Minibinder variants against Si:busm1-57f23.1

The target was Si:busm1-57f23.1 from Oryzias sinensis.

Target sequence: TSATSLLTPISVCSFQAEKSYMLGGWFEINPESAEVQDAAQHVVKTINSKAKYKKMFKLLSVSSAKRQITNAINFKVDMVLGRTKCLNSGNHDLNNCTLTKRQLQCNSDVLFNPSDSRHHVQNYKCKKLVTKV

Starting binder: QSFKEISNQYMGMLIQFALEILDEARAKGFSKEKIRRLERLFRRKFQKIEREAKSEKEAEEILEEAKRKLEELKKKLQ

Predicted structure:
């Protein structure tokens, strides 16, 4: 059928296509990779702009990440944010903002469109991270 | 719709192929600048598909051109 012929790979002997993934599936990806870190930073930017916290948060770590390839690259990220002393009412360089003890655990769905290199944060959910003893 | 679904399948195949090429280039030690050039090349191809694929025939033509260019690039990587 036409759909099958359109999916013929450039090289039928490509072993990466054979082993890598199925289109549309969710697979774990290295949280420290540049693509995951970029997506996570966009989540932080969105949270600082929309969540109405008094103080700015910055990314501390990405705990886990999954990637799905459709007509775009979709990410599911689980991350930890740290509250800073910088007020969320100006244009601050977060690198110069002193951390406080408050942390958030956040998860988010992010779409990356490779045609324009834009991230779209689809949703996010954050909760206070309980300080361990 | 069947045409929209076929176009999305083309995009997914190209994205996967581009990611495989980038991974291979990184494994071969390509500089950050050369990786950025590859990324820009892929971005242009994706933009063309999004902008110009208005029918199944146009999508097939754009895909075949993209595959040919990527094959040329892969040969130069070797």
């Amino acid at each position: 059928t036409s759909a099958t012929s359109l999916l013929t790979p450039i090289s039928v002997c490509s072993f990466q296509a054979e082993k890598s993934y199925m289109l549309g599936g969710w697979f774990e990806i290295n949280p420290e990779s540049a693509e995951v870190q970029d997506a996570a930073q966009h989540v932080v930017k969105t949270i600082n702009s929309k969540a109405k916290y008094k103080k700015m948060f910055k990314l501390l770590s990405v705990s886990s990440a999954k990637r799905q390839i459709t007509n775009a690259i979709n990410f599911k990220v689980d991350m930890v944010l740290g509250r800073t002393k910088c007020l969320n009412s100006g244009n601050h360089d977060l690198n110069n903002c002193t951390l406080t003890k408050r942390q958030l655990q956040c998860n988010s769905d992010v779409l990356f469109n490779p045609s324009d290199s834009r991230h779209h944060v689809q949703n996010y959910k954050c909760k206070k991270l309980v300080t361990k003893v | 719709q069947s045409f929209k679904e076929i176009s999305n399948q083309y995009m997914g195949m190209l994205i996967q192929f581009a990611l495989e090429i980038l991974d291979e280039a990184r494994a071969k030690g390509f500089s950050k600048e050369k990786i950025r050039r590859l990324e820009r090349l892929f971005r242009r191809k994706f933009q063309k598909i999004e902008r110009e694929a208005k029918s199944e025939k146009e999508a097939e033509e754009i895909l075949e051109e993209a595959k040919r260019k990527l094959e040329e690039l892969k040969k130069k990587l070797q």

All structures were modeled target–binder complexes, and all binding outcomes were predictions, not measurements.

1. The first variant changed the binder's isoleucine 6 to glutamate and isoleucine 15 to tryptophan, both in helix 1. Ile6 had no steady target contact, while Ile15 rested against the target's Ile69, Asn71, Ala72, Ile73 and Pro114. The pair was computed to be unfavorable relative to the starting design, which remained the running best. No reliable pose emerged. Tryptophan may have been too bulky for this largely nonpolar patch, although the two mutations were not separated.

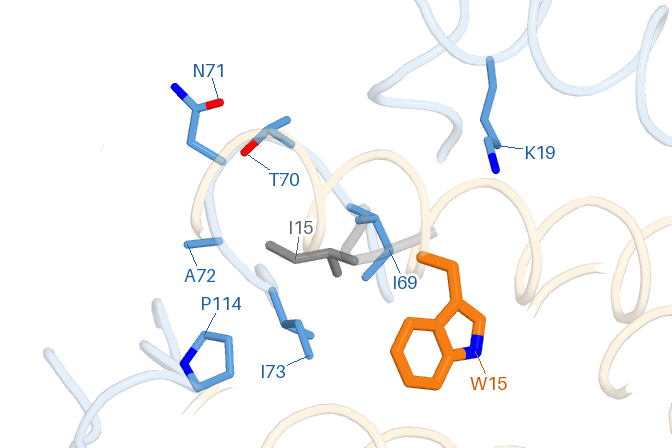
Isoleucine 15 to tryptophan near target Ile69, Asn71, Ile73 and Pro114, with the old side chain gray, the new one orange and target residues blue. Only one of the repeated predictions is pictured each time, with dashes for its possible hydrogen bonds; some don't hold up in repeat predictions, and the text doesn't count them.

2. Glutamate 20 to aspartate shortened an acidic side chain in helix 1 that only grazed the target's Ser20. The mutation was predicted to be harmless but no improvement, and was not kept. The binder shifted, and Asp20 had no steady contact, so there had probably been little to lose.

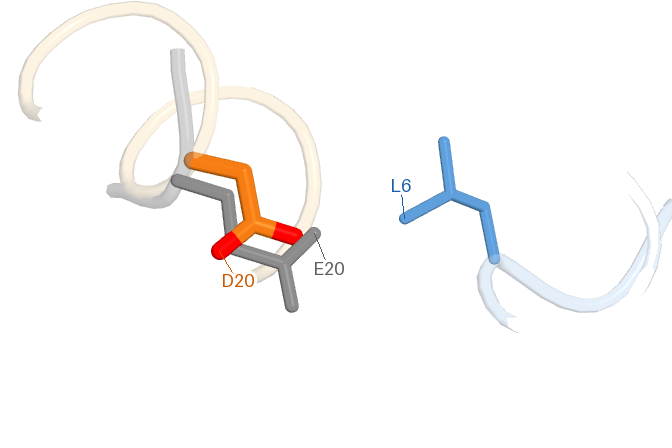
Glutamate 20 to aspartate near target Leu6, with the old binder overlaid on the new pose.

3. This variant combined glutamine 9 to glycine with glycine 12 to alanine in helix 1. Gln9 made no lasting contact, and Gly12 brushed the target's Leu23, Ile69, Thr70 and Asn71. Together the mutations were predicted to be harmful, and both were dropped. The binder's placement became uncertain. Glycine at 9 could have loosened the helix, or the added methyl at 12 could have hindered its close approach.

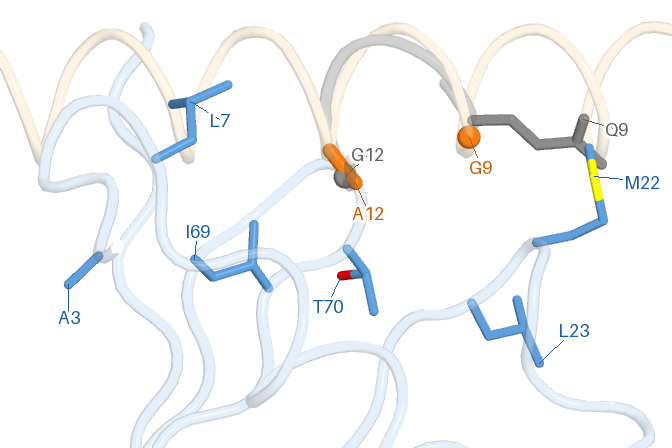
Glycine 12 to alanine and glutamine 9 to glycine, with target Met22, Leu23, Ile69 and Thr70.

4. Glutamine 9 to phenylalanine was paired with isoleucine 15 to glutamine. Of the original residues, only Ile15 engaged the target, at the patch around Ile69, Ile73 and Pro114. The result was computed to be unfavorable, leaving the running best unchanged. No dependable pose was found. A polar amide would plausibly suit that patch poorly, though Phe9 may have contributed.

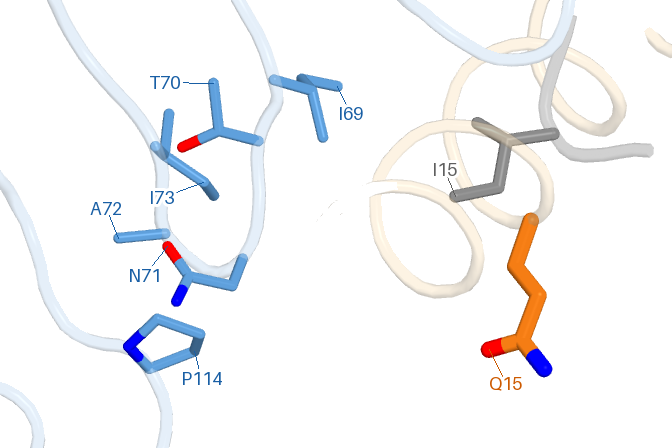
Isoleucine 15 to glutamine beside target Ile69, Asn71, Ile73 and Pro114.

5. Leucine 19 to valine trimmed a helix 1 residue that lay against the target's Ile69 and Ile73. It was computed to be neutral and was not adopted. Val19 only skimmed those residues and the target's Arg67, and the binder moved. Its Gln16 reached Ile69, and its Asp23 formed a salt bridge with Arg67 while nearing the like-charged Glu35. Binder Met11 lost Asn71, and Ile15 lost Ala72. The gains and losses may have roughly canceled.

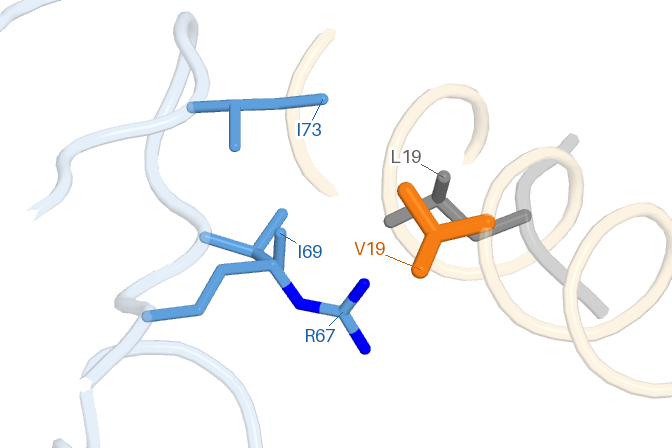
Leucine 19 to valine with target Arg67, Ile69 and Ile73.

6. Isoleucine 15 to valine removed one carbon from the side chain seated among the target's Ile69, Asn71, Ala72, Ile73 and Pro114. This mutation was predicted to be harmful and was discarded. The complex could no longer be modeled with confidence. Because valine is also nonpolar and branched, the patch seemed to need isoleucine's full reach as well as its chemistry.

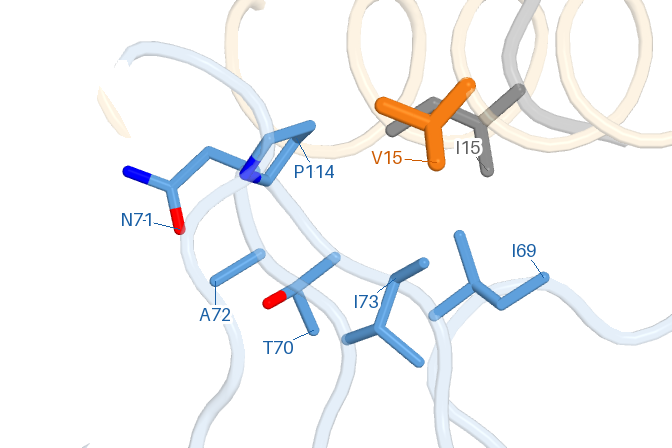
Isoleucine 15 to valine with target Ile69, Asn71, Ala72, Ile73 and Pro114.

7. In helix 3, leucine 63 to isoleucine altered a residue with no steady hold on the target. The swap was predicted to be harmless, without benefit, and the running best stood. The pose shifted, but Ile63 found no partner either, as might be expected of a conservative change outside the contacts of that design.

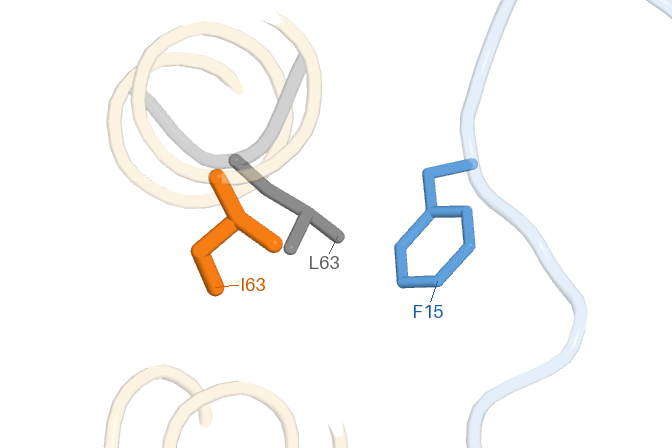
Leucine 63 to isoleucine near target Phe15, with the old binder overlaid on the new pose.

8. Leucine 19 to phenylalanine put an aromatic ring where the binder had met the target's Ile69 and Ile73. It was computed to be unfavorable and was not retained. There was no trustworthy pose to inspect. Since the smaller valine had been tolerated, the large, rigid ring probably fitted poorly against these isoleucines.

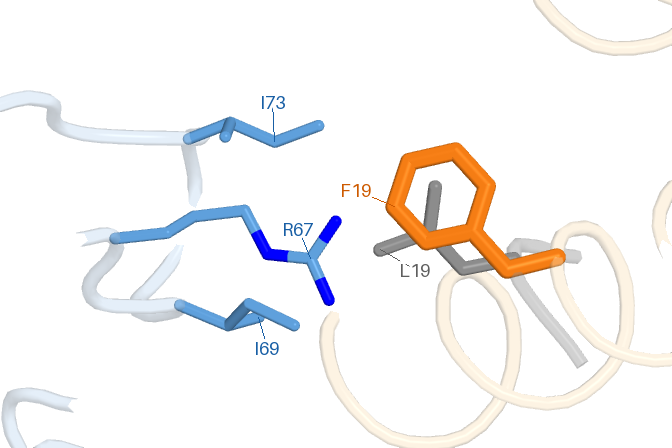
Leucine 19 to phenylalanine with target Arg67, Ile69 and Ile73, the two binders superimposed.

9. Helix 2 received arginine 43 to asparagine and glutamine 47 to glutamate. Both original residues leaned on the target's Ser115, and Gln47 also hydrogen-bonded to its backbone. The combination was predicted to be harmful and was set aside. It gave no well-defined pose. Glutamate cannot donate a hydrogen bond as glutamine can, and the pair made the binder more negative near the target's Asp116, so either effect might have mattered.

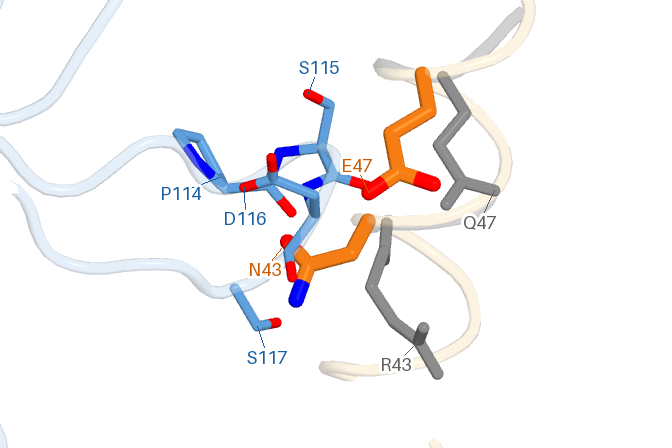
Arginine 43 to asparagine and glutamine 47 to glutamate with target Pro114, Ser115, Asp116 and Ser117, the two binders superimposed.

10. Isoleucine 15 to arginine introduced a long, charged side chain at the binder's contact with Ile69, Asn71, Ala72, Ile73 and Pro114. The mutation was computed to be unfavorable, so Ile15 stayed. The docking position was uncertain. Burying a charge against a patch with no acidic partner was a likely cost, on top of the lost isoleucine shape.

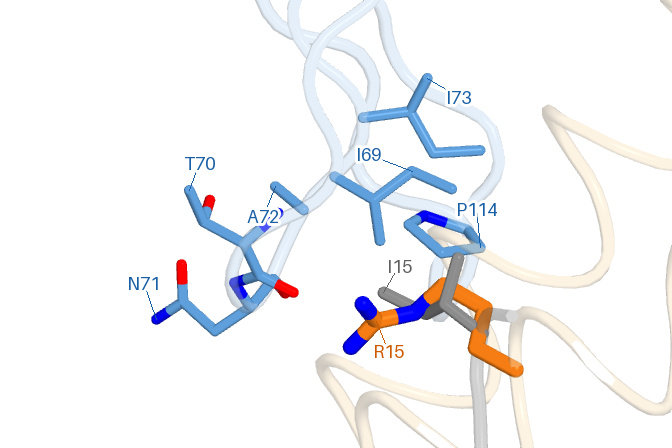
Isoleucine 15 to arginine with target Ile69, Asn71, Ile73 and Pro114, the two binders superimposed.

11. Isoleucine 15 to tyrosine placed a hydroxyl-bearing ring at the same contact, facing the target's Ile69, Ile73 and Pro114. Tyrosine was predicted to be harmful and was not carried forward. It yielded no reliable pose. With smaller, charged and aromatic replacements each faring worse on their own, the site appeared to demand a close match in size and shape.

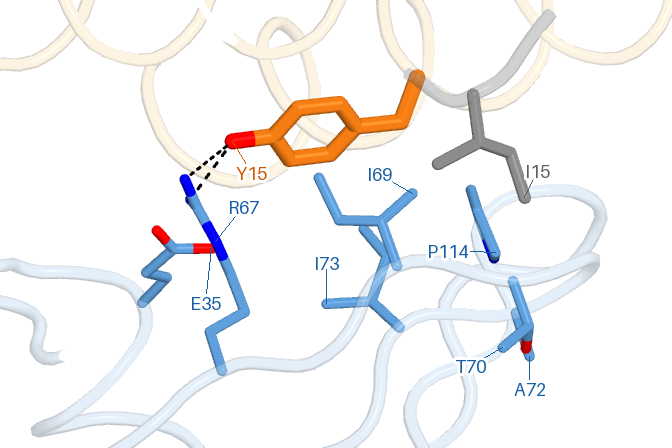
Isoleucine 15 to tyrosine with target Arg67, Ile69, Ile73 and Pro114.

12. Glutamate 71 to histidine removed a negative charge from a position in the binder's helix 3 that had no consistent target contact. The effect was computed to be neutral, and the starting design was still the running best. Although the pose moved, His71 likewise made no steady contact, which probably explained the indifference.

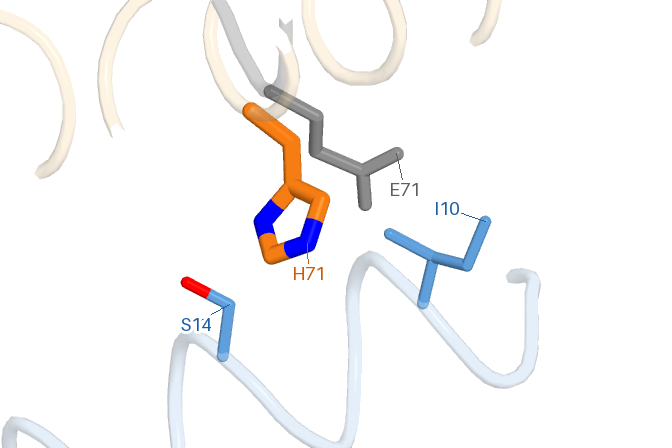
Glutamate 71 to histidine near target Ile10 and Ser14, with the old binder overlaid on the new pose.

13. This variant joined glutamate 24 to lysine in helix 1 with lysine 67 to methionine in helix 3. Neither original residue touched the target steadily. The pair was predicted to be helpful, and the variant became the running best. The new residues made no steady contacts either, but the binder repositioned: its Leu19 and Glu20 settled against the target's Tyr21, and its Asp23 hydrogen-bonded to that tyrosine. The benefit may have been indirect, and could not be assigned to one mutation.

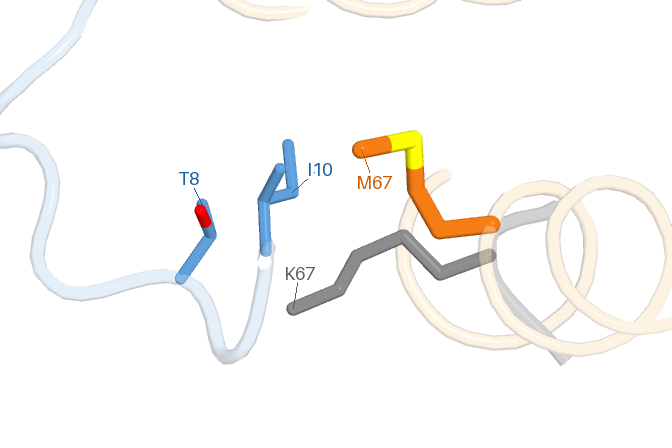
Lysine 67 to methionine near target Thr8 and Ile10.

14. Glutamate 20 to aspartate was tried on the new running best, where Glu20 lay against the target's Tyr21. It was predicted to be harmless, with no gain, and Glu20 was kept. In a shifted pose, Asp20 just reached the target's Lys19. Binder Leu19 lost Tyr21 and Arg67, and the hydrogen bond from Asp23 disappeared. The unchanged outcome suggested that the Tyr21 contacts were dispensable.

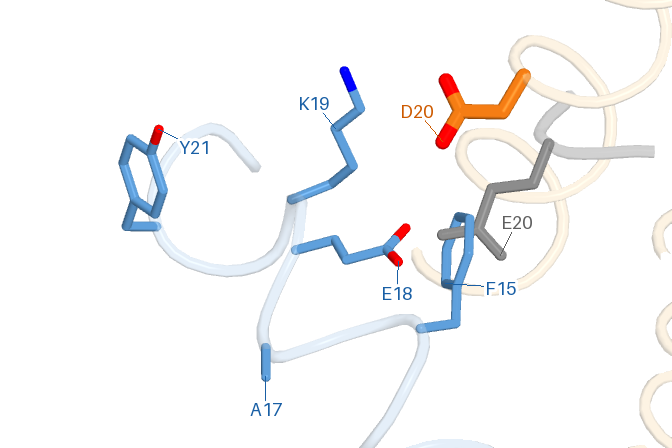
Glutamate 20 to aspartate with target Phe15, Lys19 and Tyr21.

15. Methionine 11 to valine was combined with leucine 19 to glutamine in helix 1. Met11 had touched the target's Asn71, and Leu19 its Tyr21, Arg67, Ile69 and Ile73. This variant was computed to be strongly unfavorable and was dropped. No credible pose remained. Glutamine may have put a polar group against the isoleucines, while valine is shorter than methionine and less suited to a helix. Their shares of the loss were unknown.

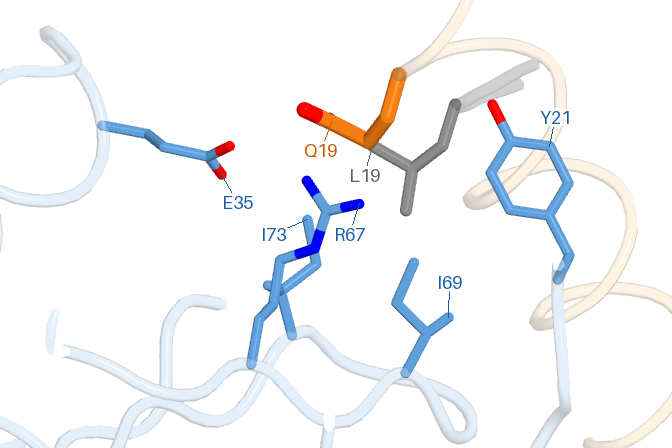
Leucine 19 to glutamine with target Tyr21, Arg67, Ile69 and Ile73.

16. Leucine 19 to methionine exchanged a branched side chain for a flexible, unbranched one at the contact with the target's Tyr21, Arg67, Ile69 and Ile73. The exchange was predicted to be harmful, and the running best held. The binder could not be placed reliably. Taken with the valine and phenylalanine results, this suggested that position 19 needed a compact, branched side chain, and that being nonpolar was not enough.

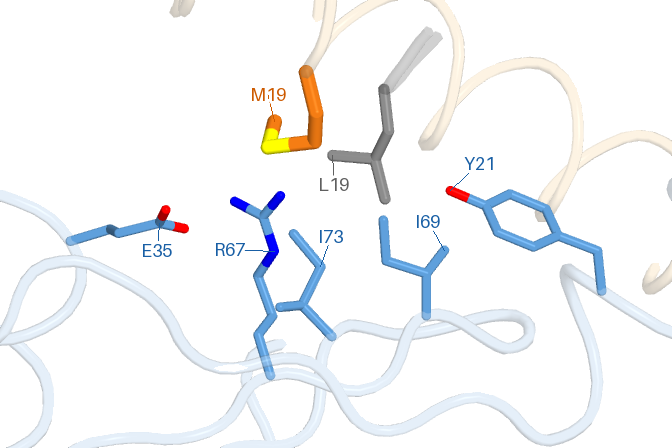
Leucine 19 to methionine with target Tyr21, Arg67, Ile69 and Ile73.

17. Methionine 11 to lysine added a positive charge to the helix 1 residue lying against the target's Asn71. The mutation was computed to be strongly favorable and joined Lys24 and Met67 in the running best. Lys11 still lay against Asn71, but the pose changed. Binder Met13 met the target's Gln16, binder Gln16 met Phe15, and Glu20 formed a salt bridge with Lys19, while the Tyr21 contacts were lost. Lysine's long chain with a polar tip may have suited this spot, though its own contact did not explain so large a gain.

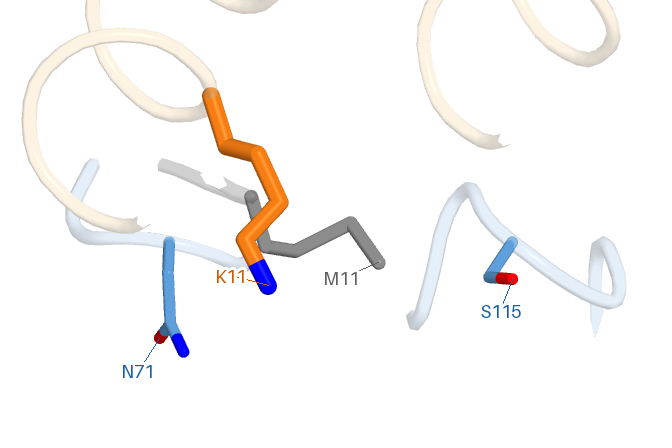
Methionine 11 to lysine with target Asn71 and Ser115.

18. Glycine 12 to alanine was paired with leucine 14 to phenylalanine in helix 1. Gly12 lightly touched the target's Leu23, Ile69, Thr70 and Asn71, whereas Leu14 had no steady contact. The pair was predicted to be very harmful and was not kept. Ala12 pressed against Leu23 and Thr70, and Phe14 found no target partner. Binder Gln16 lost Phe15, Phe42 lost Pro114, and Arg43 rested on Ser115 without its backbone hydrogen bond. The methyl may have wedged the helix away, or Phe14 may have disturbed the binder's own packing.

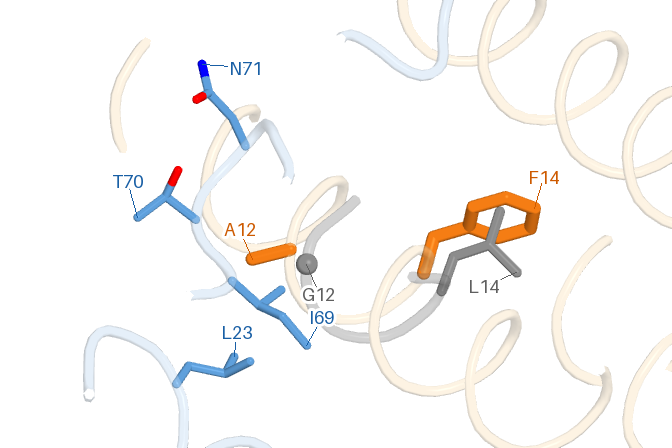
Glycine 12 to alanine and leucine 14 to phenylalanine, with target Leu23, Ile69, Thr70 and Asn71.

The best design overall was variant 17, carrying methionine 11 to lysine, glutamate 24 to lysine and lysine 67 to methionine. It was predicted to bind far better than the starting design, and its interface was modeled with confidence.

Final binder: QSFKEISNQYKGMLIQFALEILDKARAKGFSKEKIRRLERLFRRKFQKIEREAKSEKEAEEILEEAMRKLEELKKKLQ

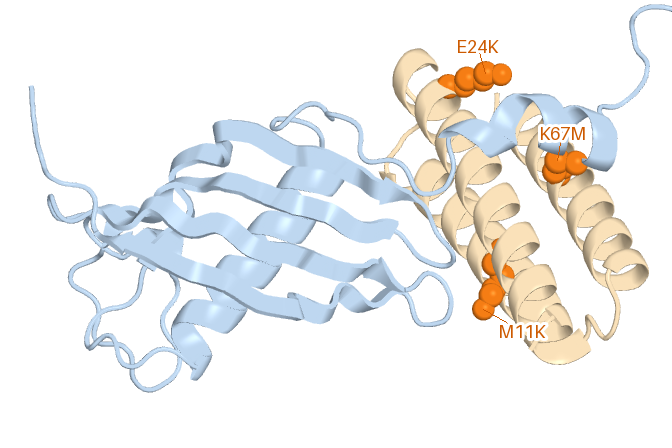
The final complex, with the target pale blue, the binder pale orange and the side chains that differ from the start as orange spheres.

The predictions favored closely fitted aliphatic side chains on the target's Ile69 and Ile73: isoleucine at binder position 15, also reaching Pro114, and leucine at 19, where valine was tolerated. Lysine was preferred to methionine at 11, beside the hydrogen bond from binder Asn8 to target Asn71. Further along helix 1, Gln16 and Phe17 met the target's Phe15, and Glu20 paired with Lys19.

On helix 2, the favored model had the aromatic Phe42 and Phe46 against the target's Pro114, with Arg43, Gln47 and Glu50 hydrogen-bonding to Ser115. On helix 3, Glu60, Leu63, Glu64 and Met67 lay against the target's Val12, with Met67 also reaching Phe15. Most of these positions were not tested singly, and Met67 was supported only together with Lys24.

The predictions argued against valine, arginine or tyrosine at 15, and phenylalanine or methionine at 19. Evidence from paired mutations, which was less certain, also discouraged tryptophan at 15, glutamine at 15 or 19, enlarging Gly12, and replacing Arg43 and Gln47 with asparagine and glutamate.